# Designing a nanobody against a Ner DNA-binding domain

The starting design was a 117-residue nanobody that sat against a largely helical face of its target, a Ner winged helix-turn-helix DNA-binding domain-containing protein from Pseudomonadota.

Target sequence: MRQHQRIKASLQLRGTSLSAIARQLEVRASTVTTVSQGLRRSERIESAIAGALGLAPRDLWPERYQQRTEGEAPQ

Starting design: EVQLVESGGGLVQPGRSLTLSCAASGFTVEGSGMGWYRQAPGKQRELVAAISGDMINYADSVKGRFTISRDNAKNSIYLQMNSLRPEDTALYYCAAVEHSPGLKLYWGQGTQVTVSS

A model of the two together, with the target as the first chain:
Amino acid sequence: MRQHQRIKASLQLRGTSLSAIARQLEVRASTVTTVSQGLRRSERIESAIAGALGLAPRDLWPERYQQRTEGEAPQ
Amino acid sequence: EVQLVESGGGLVQPGRSLTLSCAASGFTVEGSGMGWYRQAPGKQRELVAAISGDMINYADSVKGRFTISRDNAKNSIYLQMNSLRPEDTALYYCAAVEHSPGLKLYWGQGTQVTVSS
């Protein structure tokens, strides 16, 4: 997963890590890795990863968040 | 334009020392997130050491043997590698993160370190 590797390196160079995020959230490191790879959904974990990079979750996984406007008519 | 230029790699015997240098241009290393990665044949690139502000982190495999440092006047970072082992053999890369939010990374060309009898 190319994006997963970019996320991982960007966190490391900013002084944190996926492991550090897992500890802060009190979840398994494997769960955070799977979410970072885009293979699982968790709004809590996705927000923590994106926030550590100064981004919103849709900036990392646009296909997952754009589908949340499913057919609601603008008005 | 951001550029990272590594130097100092070479062939050394086990137990010896090397110092790697990374000269940066196009941004200031002071306050920037920077680090050293390495990649051995058939393996994934891995973090060796990172420096961000006053925070320094090392991979467990190099703690106590390697030291990352920053020289703001020369706009460079260094990796002092002591007690080198054959398993430290790899292509070593300097890396930096973009100052703004995001995933933009800058990489040097790499410098080869070979530790062999």

Every structure and binding outcome here was computed, not measured. Numbering runs sequentially along each chain rather than following an antibody scheme.

The binder's CDR3 loop supplied most of the interface. Its Leu103 nestled among target Arg6, Ile7, Leu53 and Leu60, its Val97 covered target Ser10, Leu13 and Arg14, and its backbone at Glu98, Ser100 and Gly102 hydrogen-bonded to that same arginine. From the framework, Tyr37 and Leu47 met target Gln12. Each trial made swaps in the parent sequence, meaning the best binder up to that point.

1. Here's my read on Gly102→Lys with Leu105→Ile: probably a loss in predicted affinity. Binder Gly102 had made backbone hydrogen bonds to target Arg14 and Leu53, whereas lysine found no lasting contact, and its neighbours Ser100 and Pro101 let go too. Binder Ile105 kept target Ala9 but lost Ser10. This arrangement of the loop may have needed glycine's flexibility, though the swaps were not tested separately.

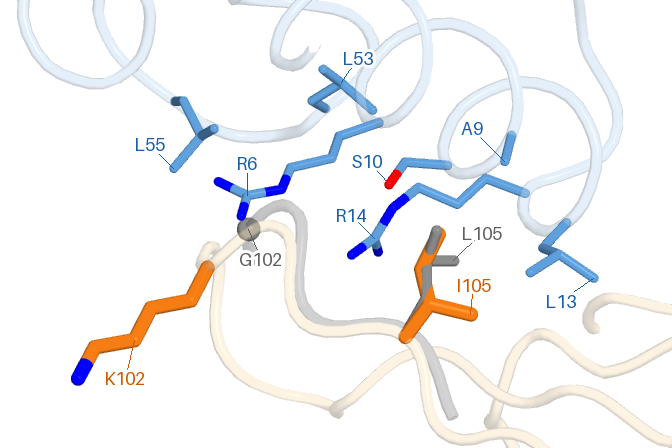
Leu105→Ile and Gly102→Lys near target Ala9, Ser10, Arg14 and Leu53, with old side chains gray, new ones orange and target residues blue. Dashes in these pictures mark polar contacts in a single prediction; the text goes by what most predictions agree on, which may be fewer bonds.

2. With Gly33→Leu, Val97→Ala and Pro101→Tyr, the modelled grip on the target loosened sharply. No reliable placement emerged, so there were no new contacts to inspect. Trimming binder Val97 may have removed packing over target Leu13, while the larger side chains may have crowded target Leu13 and Gly54.

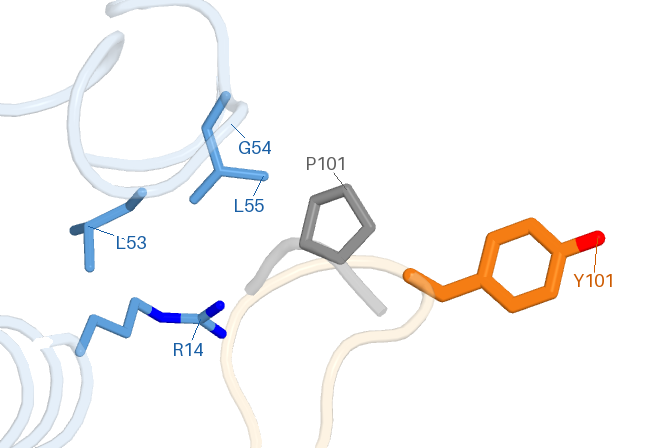
Pro101→Tyr, overlaid on the parent's pose, beside target Arg14, Leu53, Gly54 and Leu55.

3. Against the parent sequence, Gly35→Leu with Ala96→Phe was predicted to make a far poorer binder. Both original residues had just grazed target Leu13, and the variant could not be positioned with any certainty. I suspect there was too little room for two bulky replacements.

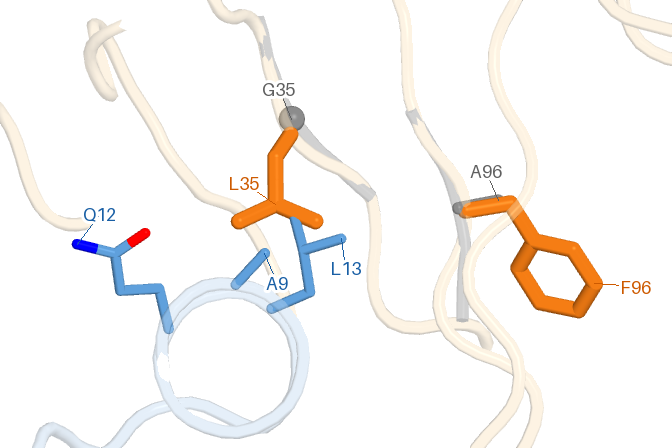
Gly35→Leu and Ala96→Phe, overlaid on the parent's pose, with target Ala9, Gln12 and Leu13.

4. Our model suggested that Ser52→His with Glu98→Arg greatly hindered recognition of the target. Binder Ser52, in CDR2, had rested against target Arg14, to which the backbone of binder Glu98 was hydrogen-bonded. Turning a negative charge positive near that arginine may have been costly, but without a dependable structure neither swap could be blamed.

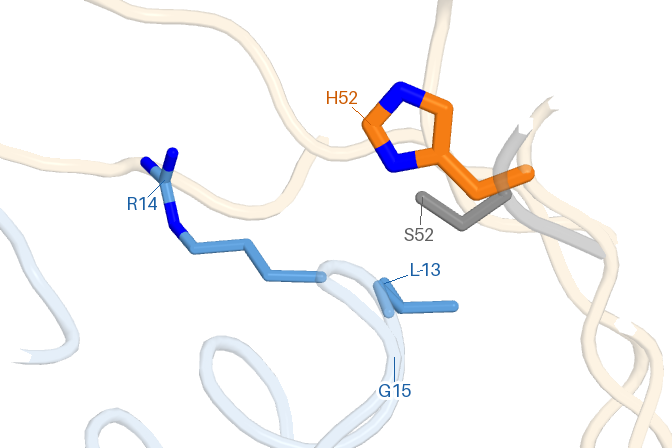
Ser52→His, superimposed on the parent's pose, near target Leu13, Arg14 and Gly15.

5. In our computational screen, Gly33→Ala, Ser52→Tyr and Lys104→Ser together were predicted to weaken binding. Binder Ala33 met target Leu13 more fully than glycine had, binder Tyr52 added a hydrogen bond to target Arg14, and position 104 still had no stable partner. Although packing grew elsewhere, binder Ser100 and Gly102 lost their backbone bonds to target Arg14, and binder Pro101 left target Gly54. Those losses perhaps outweighed the gains.

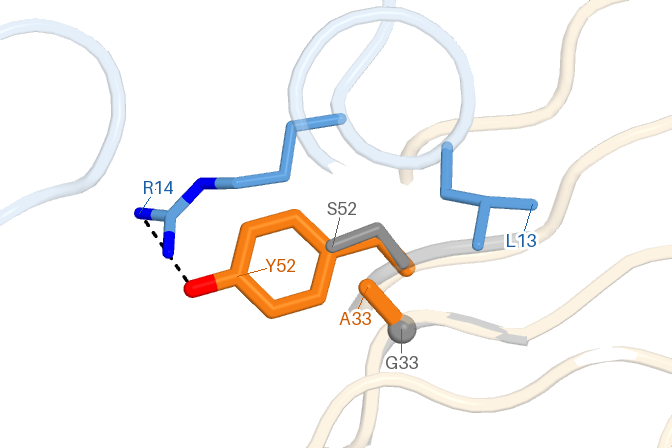
Ser52→Tyr and Gly33→Ala beside target Leu13 and Arg14, with the old binder overlaid on the new pose.

6. My read on Gly102→Tyr with Leu103→Met was a drop in predicted affinity. Methionine kept the leucine's partners, reached target Ser10 and bonded through its backbone to target Arg6. Tyrosine, however, lost the glycine's bonds to target Arg14 and Leu53, and binder Ser100 and Pro101 disengaged. The resemblance to trial 1 suggested a disturbed loop with too little to replace its bonds.

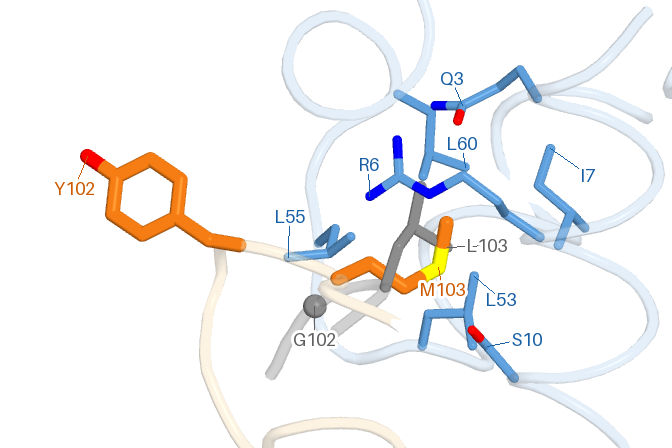
Leu103→Met and Gly102→Tyr among target Arg6, Ile7, Ser10, Leu53 and Leu60.

7. The computed grip of the Gly33→Leu, Ser52→Thr and Leu105→Val variant loosened greatly. In the parent sequence, these positions lay by target Leu13, Arg14 and the Ala9–Ser10 pair, respectively. Crowding at 33 or shorter reach at 105 could have contributed, but the complex was too uncertain to tell.

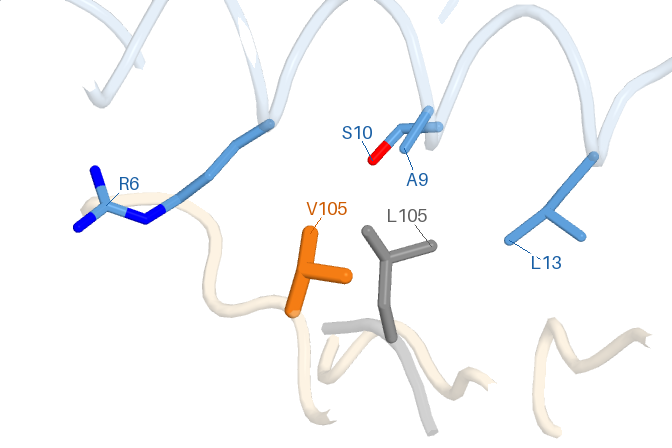
Leu105→Val beside target Arg6, Ala9, Ser10 and Leu13.

8. Compared with the parent sequence, Gly35→Ala, Ser100→Arg and Leu103→Phe were predicted to leave a much poorer binder. No convincing binding mode was found. Arginine put a positive charge where serine's backbone had bonded to target Arg14, and a rigid ring may have fitted badly in the leucine's place by target Ile7, Leu53 and Leu60.

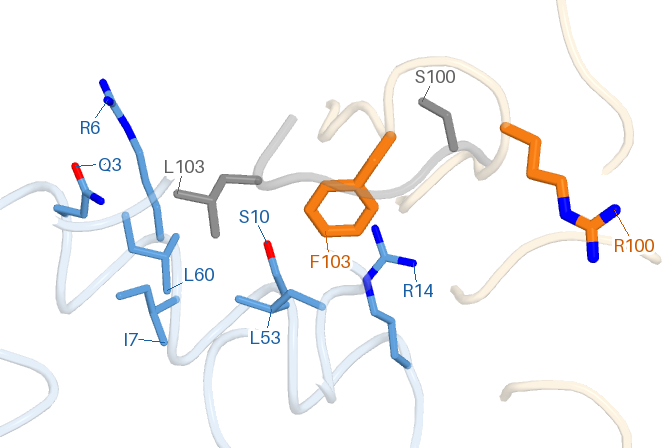
Leu103→Phe and Ser100→Arg, overlaid on the parent's pose, with target Ile7, Arg14, Leu53 and Leu60.

9. The model suggested that Gly33→Trp, Gly102→Arg and Leu105→Asn severely hindered recognition. The swaps added bulk near target Leu13, replaced a glycine bonded to target Arg14 and Leu53, and put a polar group where leucine had covered target Ala9 and Ser10. With the variant's placement unresolved, any of these could have mattered.

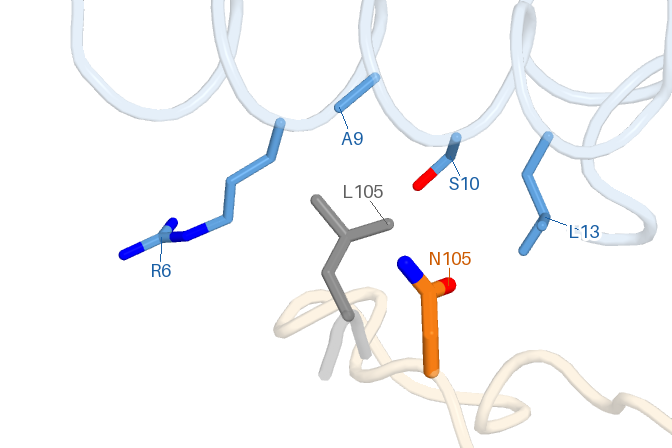
Leu105→Asn near target Arg6, Ala9, Ser10 and Leu13.

10. In the screen, Val97→Tyr, Ser100→Asp and Pro101→Gln were predicted to weaken binding drastically. The valine had been tucked against target Ser10, Leu13 and Arg14, where tyrosine was plausibly too large. The other swaps altered residues that had met target Arg14 and Gly54, and no trustworthy structure separated the effects.

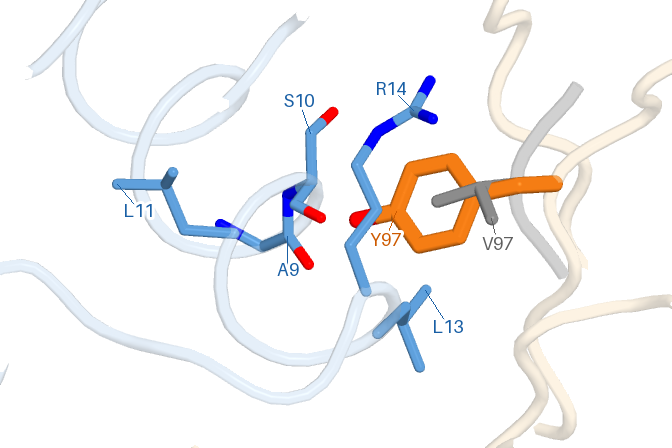
Val97→Tyr, superimposed on the parent's pose, by target Ser10, Leu13 and Arg14.

11. Here's my read on Gly35→Trp, Ala95→His and Pro101→Tyr: probably a large loss in modelled affinity. Binder Gly35 and Ala95 had only brushed target Leu13, while binder Pro101 had leaned on target Gly54. The new complex was poorly defined, but as in trial 3, light contact may not have meant spare room.

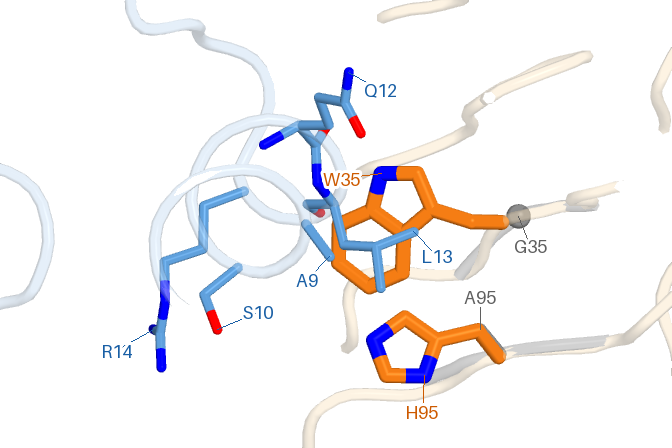
Gly35→Trp and Ala95→His, overlaid on the parent's pose, near target Ala9, Gln12 and Leu13.

12. With Asn57→Leu and Leu103→Gly, the predicted grip became far looser. Binder Asn57 had merely skimmed target Gly15, whereas binder Leu103 had covered the hydrophobic patch of target Ile7, Leu53 and Leu60. Removing that side chain seemed the likelier cause, though the swaps came together and yielded no reliable structure.

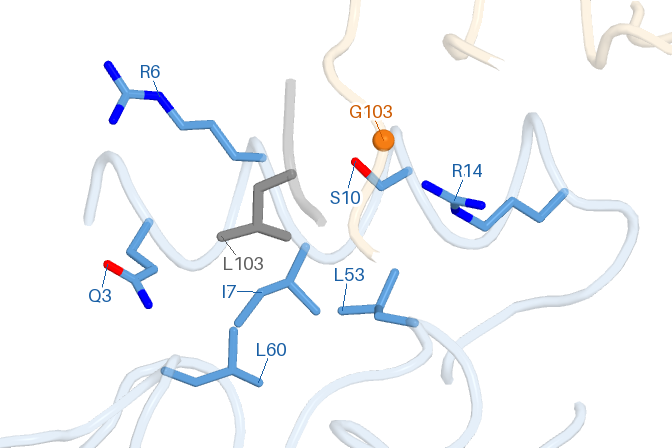
Leu103→Gly, superimposed on the parent's pose, with target Arg6, Ile7, Leu53 and Leu60.

13. Against the parent sequence, still the starting design, Ser52→Arg with Leu105→Gly was predicted to give a poorer binder. Binder Arg52 stayed against target Arg14 and added a hydrogen bond to its backbone. Glycine, meanwhile, gave up the leucine's contacts with target Ala9 and Ser10. The new bond apparently did not repay the lost packing.

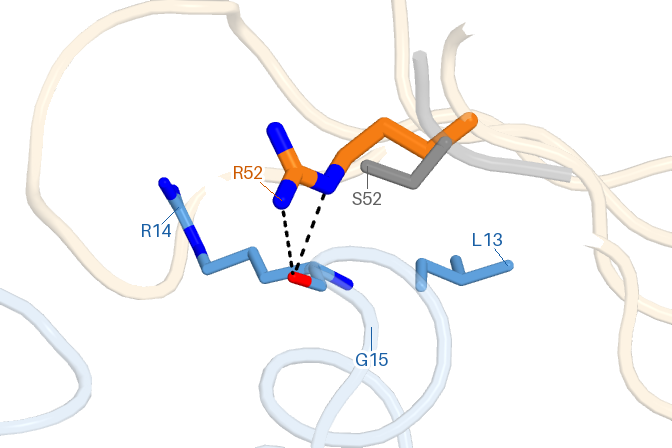
Ser52→Arg beside target Leu13, Arg14 and Gly15.

14. Our model suggested that Val97→Ser, Glu98→Leu and His99→Ser enhanced recognition of the target. Where valine had offered only packing, binder Ser97 hydrogen-bonded to target Ser10 and Arg14. Binder Ser99, replacing an unengaged histidine, bonded to target Arg14 and the backbone of target Leu53, and lay against target Leu55. Binder Tyr37 also gained a bond to the backbone of target Ala9. This network seemed to more than replace the backbone bonds to target Arg14 lost at binder positions 98, 100 and 102. All three swaps were carried forward.

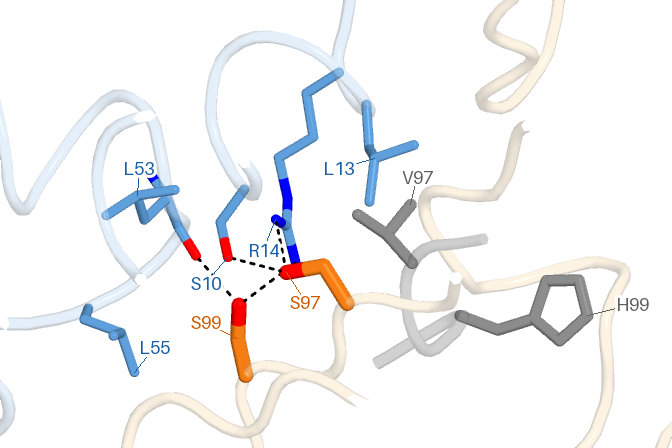
Val97→Ser and His99→Ser with target Ser10, Leu13, Arg14, Leu53 and Leu55.

15. In our screen, Ala50→Lys, Ser97→Ala and Leu98→Tyr were predicted to bind far more weakly than the new parent sequence. Binder position 50 traded contact with target Leu13 for a bond to the backbone of target Gln12, and binder Tyr98 found no lasting partner. Alanine at 97 still touched target Arg14 but lost the serine's hydrogen bonds, and those of binder Ser99 went too. The two serines may have worked as a unit, although this trial did not isolate them.

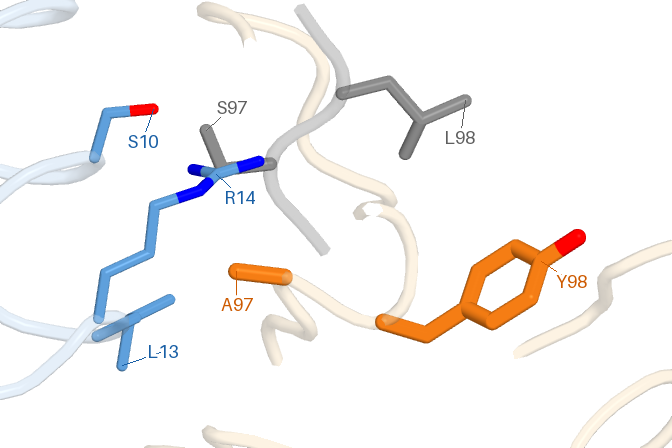
Ser97→Ala and Leu98→Tyr near target Ser10, Leu13 and Arg14.

16. My read on Ser52→His, Pro101→Gly and Gly102→Arg was a gain in predicted affinity. Binder His52 settled against target Arg14, which serine had by now only grazed. Binder Gly101 and Arg102 made just glancing contact with target Leu55 and Asp59, which explained little. Both the histidine and the arginine had appeared in losing trials, but with other companions and another parent. Position 102 may have become freer to change once its bond to target Arg14 was gone. These swaps joined the parent sequence.

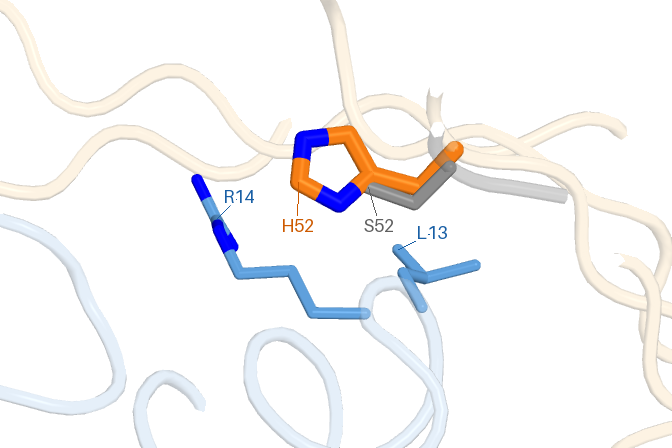
Ser52→His beside target Leu13 and Arg14.

17. The modelled grip of the Gly33→Ala and Lys104→Ser variant tightened. Glycine had scarcely reached target Leu13, whereas alanine, with its added methyl group, pressed against both target Leu13 and Arg14. Binder position 104 only brushed target Arg6 before and after. The same pair had lost in trial 5, so the accompanying tyrosine at 52 or the earlier CDR3 may have made the difference. Both swaps were kept.

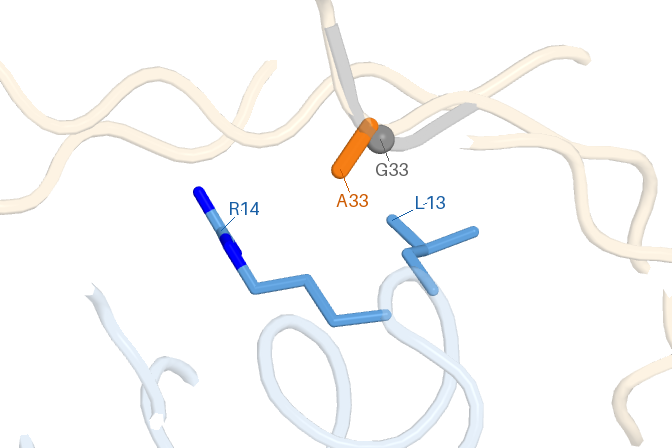
Gly33→Ala next to target Leu13 and Arg14.

The design from trial 17 was the best overall, with a confidently modelled interface and far better predicted binding than the start. It carried Gly33→Ala, Ser52→His, Val97→Ser, Glu98→Leu, His99→Ser, Pro101→Gly, Gly102→Arg and Lys104→Ser.

Final design: EVQLVESGGGLVQPGRSLTLSCAASGFTVEGSAMGWYRQAPGKQRELVAAIHGDMINYADSVKGRFTISRDNAKNSIYLQMNSLRPEDTALYYCAASLSSGRLSLYWGQGTQVTVSS

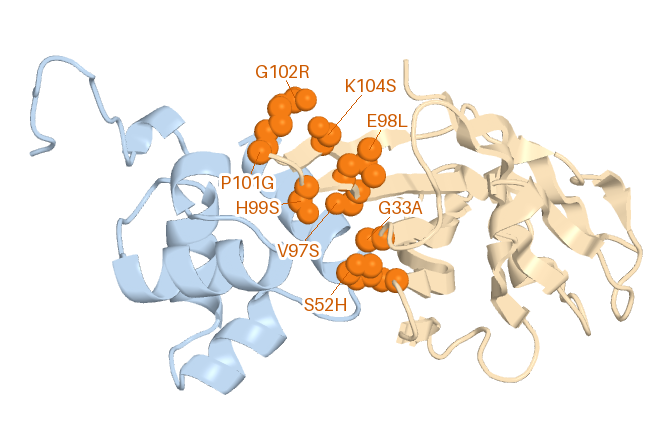
The whole final complex, with the target pale blue, the binder pale orange and side chains that differ from the start as orange spheres.

So what does this target want? The predictions favor a binder that surrounds target Arg14 with both hydrogen bonds and packing. Small hydroxyl side chains at binder positions 97 and 99 supplied the bonds, also reaching target Ser10 and the Leu53 backbone, while binder Ala33, His52 and Met55 supplied the packing.

Around that centre, the predictions favor keeping binder Leu103 on the hydrophobic patch of target Ile7, Leu53, Leu55 and Leu60, and binder Leu105 against target Arg6 and Ala9. Framework Tyr37 and Leu47, never varied, held target Gln12, and binder Ala50 rested on target Leu13.

The predictions disfavor bulk at binder positions 33, 35, 95 and 96 near target Leu13, shrinking either leucine at 103 or 105, and replacing Gly102 while its backbone still holds target Arg14. Because every trial combined swaps, these preferences belong to combinations, and a swap that fared poorly in one setting can be worth trying in another.